The target is a DUF1876 domain-containing protein from Actinomycetes.

Target sequence: MTHTTEWKTRVVVFEEGDITKAQASVDTTTATFTGYGMARRNPRDPQVHEIGDELAAGRALADLSRKLINEAAQEVDENEERDPRDSEPSRLWL

Starting antibody Fv, numbered sequentially along each chain: VH: QVQLVQSGAEVKKPGASVKVSCKAFGYTFTSYTIHWVRQAPGQGLEWVGWIKPNSGRTNYAQKFQGRVTMTRDTSISTAYMELSRLRSDDTAVYYCARNKIPGDGSGILDYWGQGTMVTVSS VL: DIQMTQSPSSVSASVGDRVTIACRASQSIGLDLNWYQQRPGKAPQLLIYAAAFLQSGVPSRFSGSGSGTDFTLTINSLQPEDFATYYCQQNLNYPLTFGGGTKLEIK

All structures and outcomes here are computed predictions, and no binding has been measured.

What happens with the substitution light Y49S?

Result: The variant ranks lower than the starting design. Light Tyr49, a framework residue beside CDR-L2, rests against target Tyr36. With serine, the model cannot place the antibody with confidence, which suggests that the large ring helps to seat it.

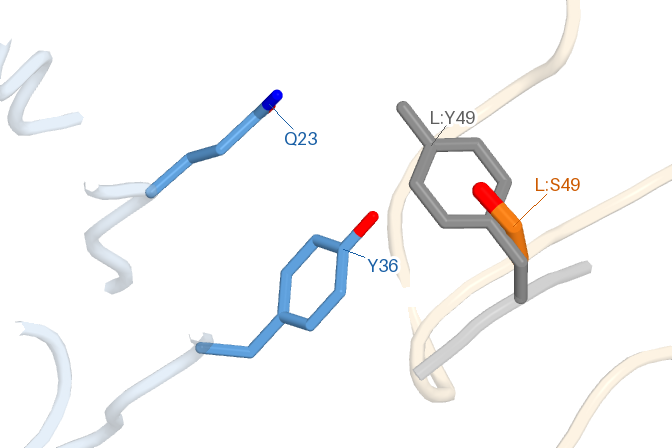
Light Y49S near target Gln23 and Tyr36, with the old side chain gray, the new one orange and target residues blue. Each close-up shows one of several predicted models, with close polar atoms joined by dashes; the discussion ignores those that don't recur across predictions.

How do heavy N59T and light Y49R fare together?

Result: Predicted binding is reduced, and no reliable arrangement emerges. Heavy Asn59 in CDR-H2 only brushes target Gln74, so trading the ring against target Tyr36 for a flexible, charged arginine is the likelier cause, though the substitutions are not separated.

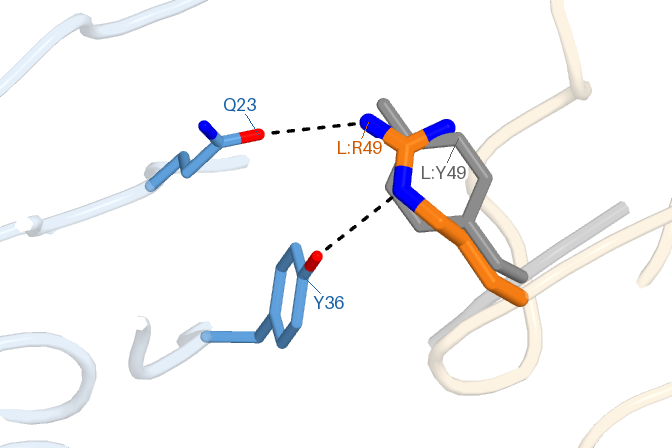
Light Y49R near target Gln23 and Tyr36.

What about light Y49L, A50M and L92E?

Result: The combination underperforms in silico, and its position on the target is uncertain. Light Tyr49 and Ala50 both lie against target Tyr36, whereas light Leu92 in CDR-L3 hardly reaches target Arg66. Leucine and methionine are hydrophobic but may have the wrong shapes for this spot; the glutamate could also contribute.

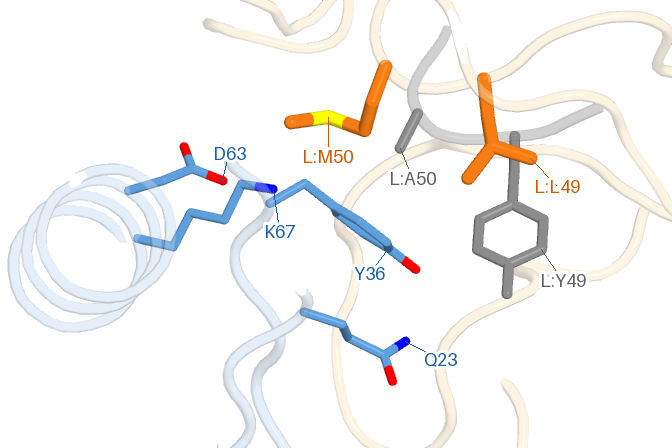
Light Y49L and A50M with target Gln23, Tyr36, Asp63 and Lys67.

What does light F53G do?

Result: It is predicted to weaken binding. Light Phe53 in CDR-L2 covers target Lys21, Ala22 and Tyr36. Glycine has no side chain to cover these strand residues and makes the loop more flexible, either of which may explain why no convincing complex forms.

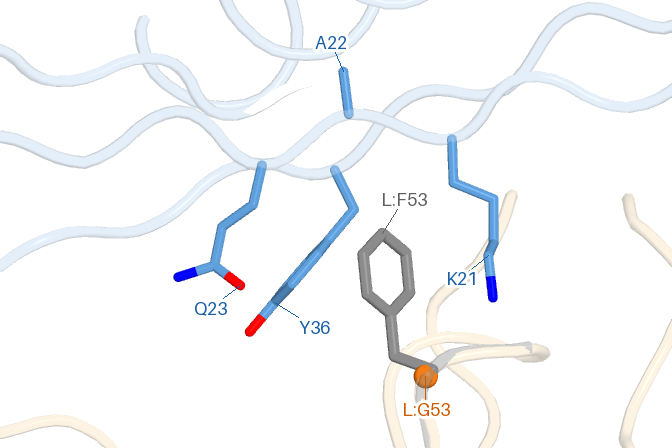
Light F53G, laid onto the earlier design's pose, with target Lys21, Ala22, Gln23 and Tyr36.

How does light A50M behave alone?

Result: The modelled interface deteriorates and is no longer well defined, leaving the starting design as the current lead. The methyl group of light Ala50 in CDR-L2 sits against target Tyr36, probably with too little room for a long methionine.

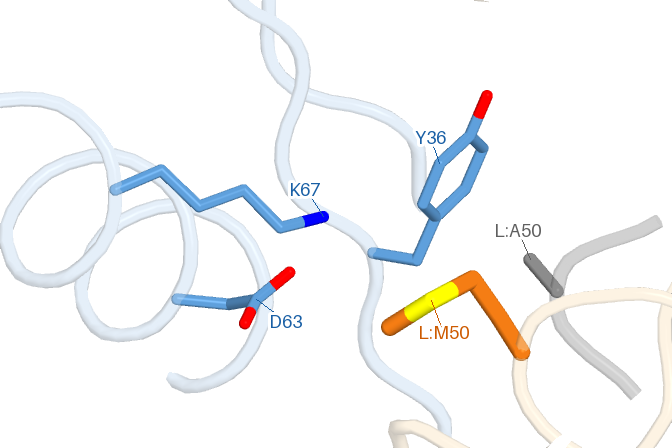
Light A50M with target Tyr36, Asp63 and Lys67.

What follows from heavy D104T, in CDR-H3?

Result: The modelled interface improves greatly, and this variant becomes the current lead. The aspartate only grazes target Thr32 and Phe33, while threonine packs against that phenylalanine. A neutral side chain with a methyl group plausibly suits an aromatic neighbour better than a carboxylate, which is costly to remove from water.

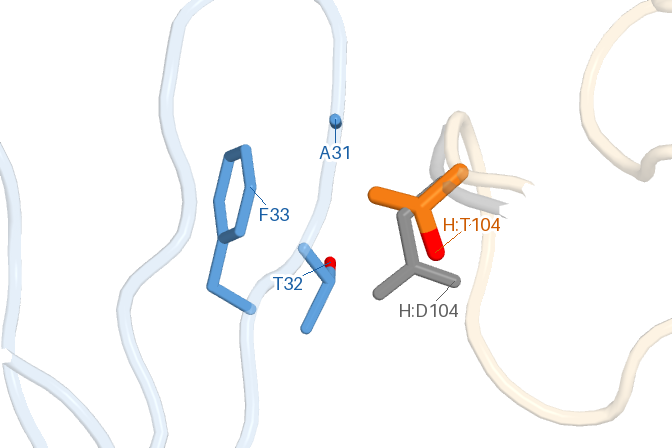
Heavy D104T with target Ala31, Thr32 and Phe33.

What is the effect of light L31F, in CDR-L1?

Result: The variant ranks far lower than the current lead. Leucine lies across target Tyr36, Gly37 and Met38, but phenylalanine keeps only the methionine contact. The rigid ring apparently follows this strand less closely than the smaller, branched side chain.

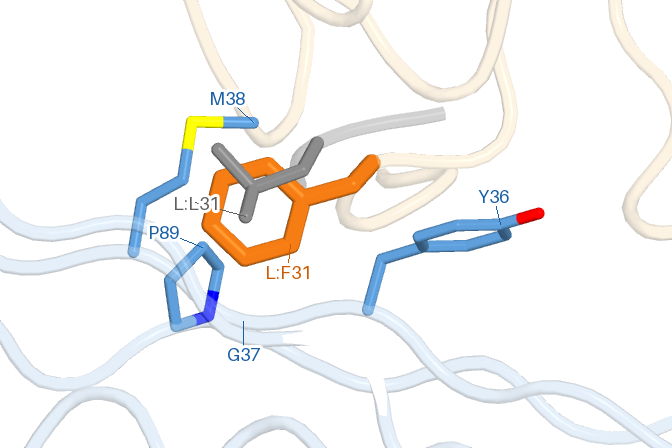
Light L31F with target Tyr36, Gly37 and Met38.

How does light F53V compare?

Result: Predicted binding is sharply reduced. In the current lead, light Phe53 touches target Phe14 as well as Lys21, Ala22 and Tyr36. Valine gives no dependable placement and, although hydrophobic, is probably too short to span this patch.

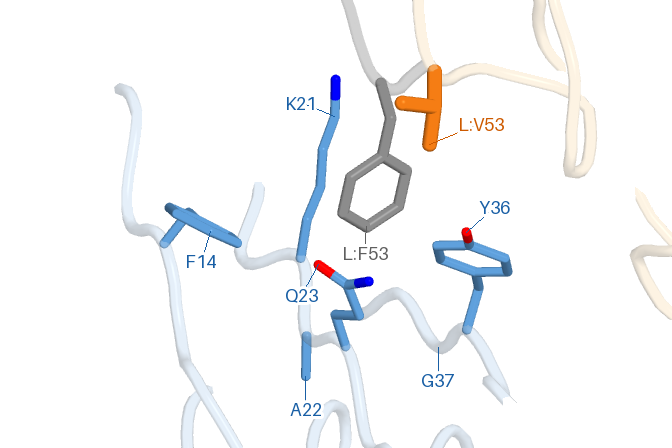
Light F53V with target Phe14, Lys21, Ala22 and Tyr36.

What if light D32E is paired with light A50W?

Result: The pair underperforms badly in silico, with no trustworthy binding geometry. Light Asp32 in CDR-L1 forms a salt bridge with target Lys67, close to the like-charged target Asp63. A longer glutamate might upset that balance, and tryptophan might crowd target Tyr36, as methionine seems to. Their shares cannot be told apart.

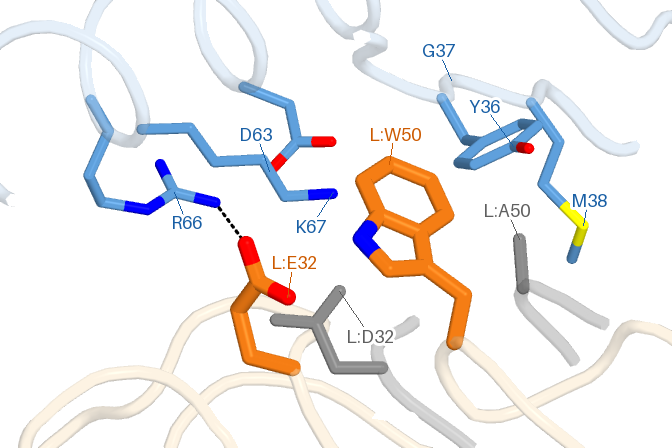
Light D32E and A50W with target Tyr36, Asp63, Arg66 and Lys67.

What do heavy G103A and light F53Y do together?

Result: They are predicted to weaken binding greatly, and the model settles on no clear complex. Heavy Gly103 skims target Thr30 and Ala31, where a methyl group could restrict the shape of CDR-H3. Tyrosine adds a polar hydroxyl to the ring lying against target Phe14 and Tyr36. Either could be responsible.

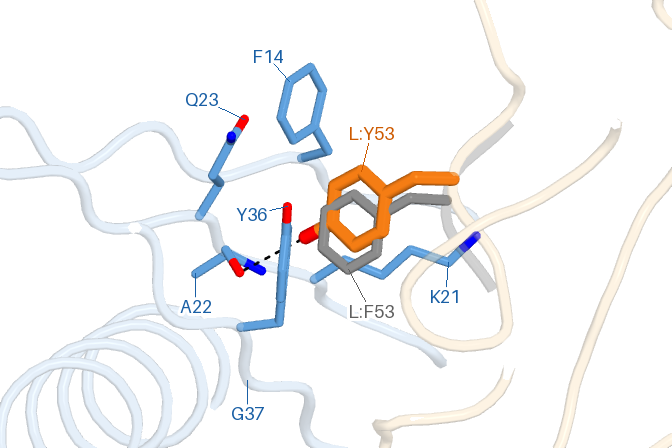
Light F53Y with target Phe14, Lys21, Ala22 and Tyr36.

What comes of light F53W with light L92Y?

Result: The variant ranks higher, and both substitutions enter the current lead. Tryptophan keeps target Lys21, Ala22 and Tyr36 covered and exchanges target Phe14 for Met38. Light Tyr92 leans on target Arg66, where leucine has no stable contact. Both larger side chains may add useful packing, so neither takes sole credit.

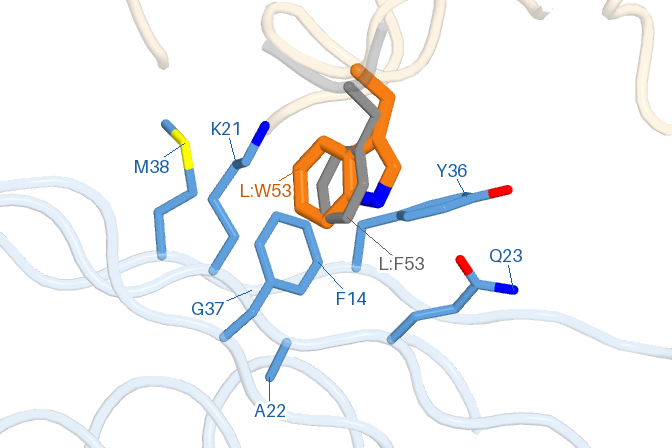
Light F53W with target Phe14, Lys21, Ala22, Tyr36 and Met38.

Where does light W53Y rank?

Result: It ranks lower than the current lead. Tyrosine packs against target Phe14, Lys21 and Tyr36 and hydrogen-bonds to the backbone of target Ala22, but gives up target Met38. The broader tryptophan ring seems to be worth more than that hydrogen bond.

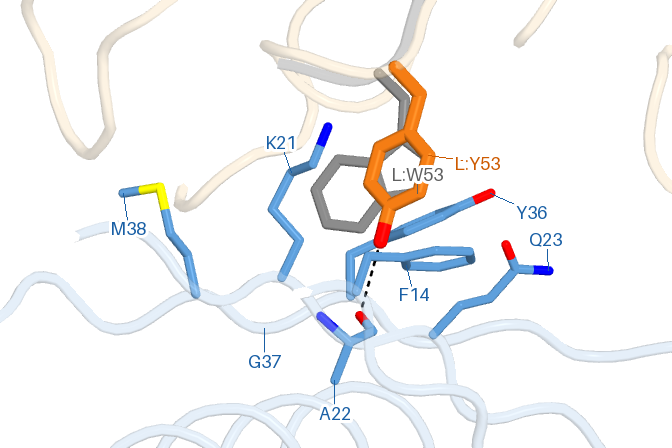
Light W53Y with target Phe14, Lys21, Ala22, Tyr36 and Met38.

What happens when heavy P102R accompanies light Y92Q and Y94P?

Result: Predicted binding is improved, and all three are carried forward. Heavy Pro102 rests on target Thr32 and shares a backbone hydrogen bond with it. Arginine keeps that bond, forms a salt bridge with target Asp27 and hydrogen-bonds to the target's loop backbone from Thr28 to Ala31. It also packs against target Ala31 and makes a further hydrogen bond to Thr32. A long, positive side chain rich in donors is a natural match for a loop beside an acid.

In CDR-L3, light Gln92 keeps only a faint touch on target Arg66, and light Pro94 loses the tyrosine's marginal contact with target Gln74. The contacts point to the arginine, but this variant does not isolate it.

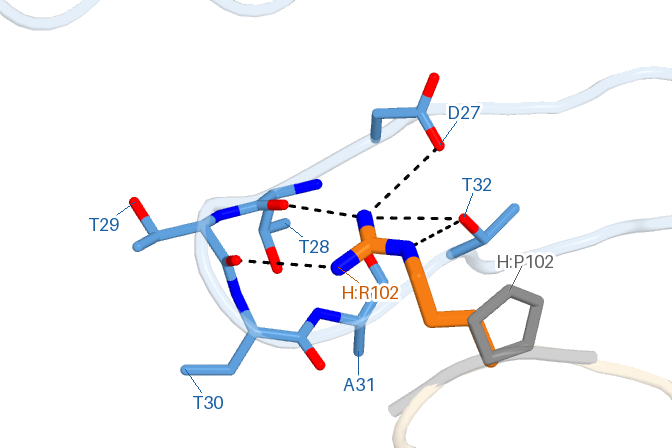
Heavy P102R with target Asp27 through Thr32.

What does heavy R102Q change?

Result: The modelled interface deteriorates. Glutamine retains only the backbone hydrogen bond with target Thr32. Shorter and uncharged, it loses the salt bridge to target Asp27 and the bonds along the loop, so polarity alone appears insufficient.

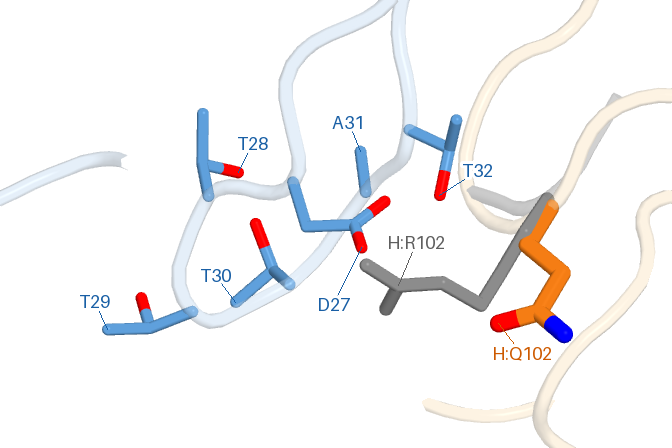
Heavy R102Q with target Asp27 through Thr32.

And heavy R102P?

Result: Restoring proline is predicted to weaken binding. Only packing and the backbone bond with target Thr32 remain. Since light Gln92 and Pro94 stay in place, this comparison shows that arginine itself contributes, probably through its hold on target Asp27 and the adjoining loop.

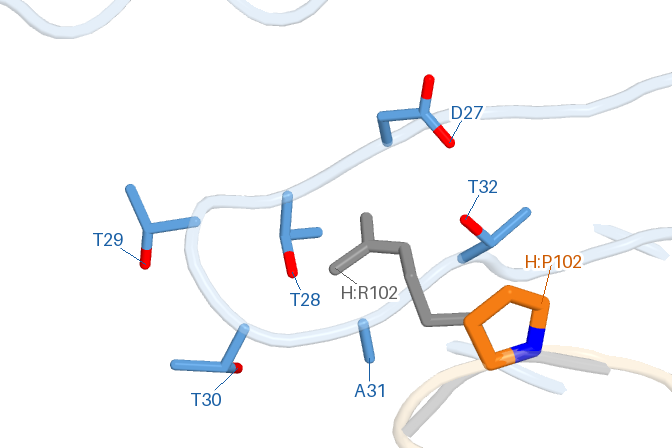
Heavy R102P with target Asp27 through Thr32.

How does heavy K52G perform alongside light Y49F?

Result: This variant underperforms the current lead in silico. Glycine removes the CDR-H2 salt bridge from heavy Lys52 to Glu71 on the target's helix. Heavy Arg57 picks up that glutamate, while heavy Arg102 loses its bond to the backbone of target Thr29. Light Phe49 still meets target Tyr36, making the missing lysine the likelier cause, though the lost hydroxyl may matter too.

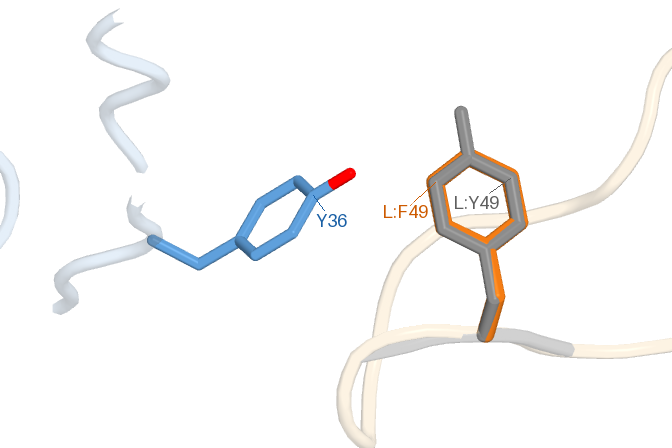
Light Y49F beside target Tyr36.

What is the effect of heavy I101T?

Result: Predicted binding is essentially unchanged, and the current lead keeps isoleucine. Heavy Ile101 packs against target Thr32, whereas threonine only brushes target Thr32 and Thr34. A salt bridge from light Asp32 to target Arg66 also disappears. The contacts do not explain why these losses cost so little.

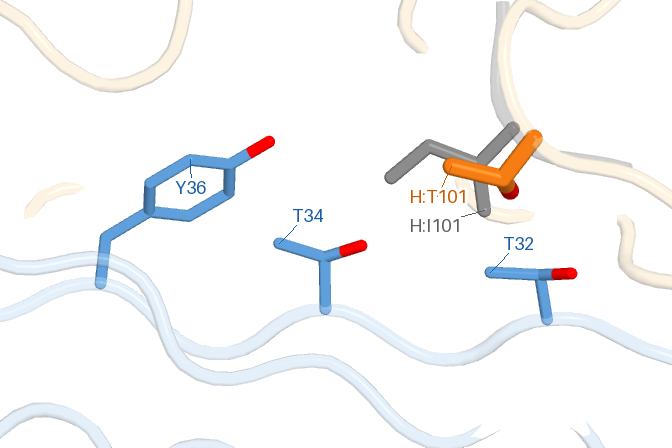
Heavy I101T with target Thr32, Thr34 and Tyr36.

What about heavy K52S, I101L and G103A together?

Result: The modelled interface deteriorates severely. Serine loses the salt bridge to target Glu71, leucine shifts the packing from target Thr32 to Thr34, and alanine settles against target Ala31. Heavy Arg57 gains a bridge to target Glu71 and packing on Glu78, while heavy Arg102 again lets go of target Thr29. Lysine loss and G103A each occur in another lower-ranked variant, but neither is tested alone.

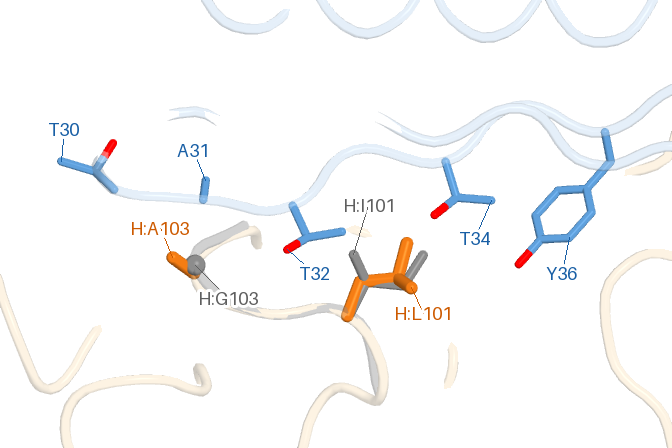
Heavy I101L and G103A with target Thr30, Ala31, Thr32 and Thr34.

The best design overall carries heavy D104T and P102R with light F53W, L92Q and Y94P. It ranks far higher than the start, and its interface is predicted with confidence.

Final sequence: VH: QVQLVQSGAEVKKPGASVKVSCKAFGYTFTSYTIHWVRQAPGQGLEWVGWIKPNSGRTNYAQKFQGRVTMTRDTSISTAYMELSRLRSDDTAVYYCARNKIRGTGSGILDYWGQGTMVTVSS VL: DIQMTQSPSSVSASVGDRVTIACRASQSIGLDLNWYQQRPGKAPQLLIYAAAWLQSGVPSRFSGSGSGTDFTLTINSLQPEDFATYYCQQNQNPPLTFGGGTKLEIK

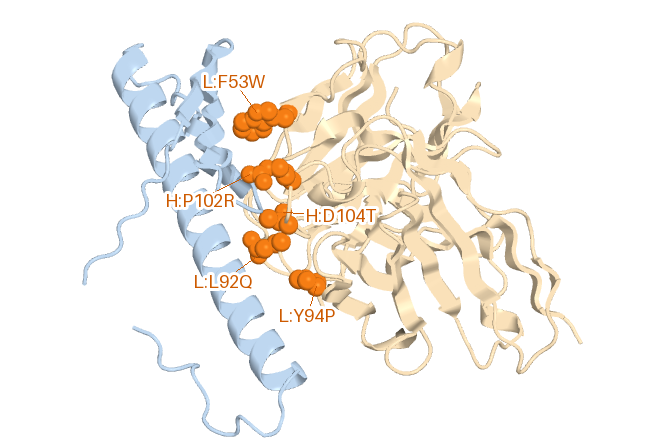
The whole final complex, with the target pale blue, the binder pale orange and side chains that differ from the start as orange spheres.

Against this target, the predictions favor close packing on the strands, flanked by charge pairing. In heavy CDR-H3, they favor arginine at 102 for target Asp27 and the following loop, and threonine over aspartate at 104 for target Phe33. Heavy 101 accepts isoleucine or threonine. Around target Tyr36, they favor light Leu31, Tyr49, a small Ala50 and a broad ring at 53, with tryptophan ahead of tyrosine.

Along the target's helix, the best design pairs heavy Lys52 with target Glu71, heavy Arg57 with target Glu78, and light Asp32 with target Arg66 and Lys67, although no variant isolates these bridges. Light Gln92 and Pro94 have no demonstrated benefit of their own.

The predictions argue against small side chains at light 49 or 53 and bulkier ones at light 31 or 50. Replacing heavy Lys52 or Gly103 also looks risky, on the weaker evidence of combined substitutions.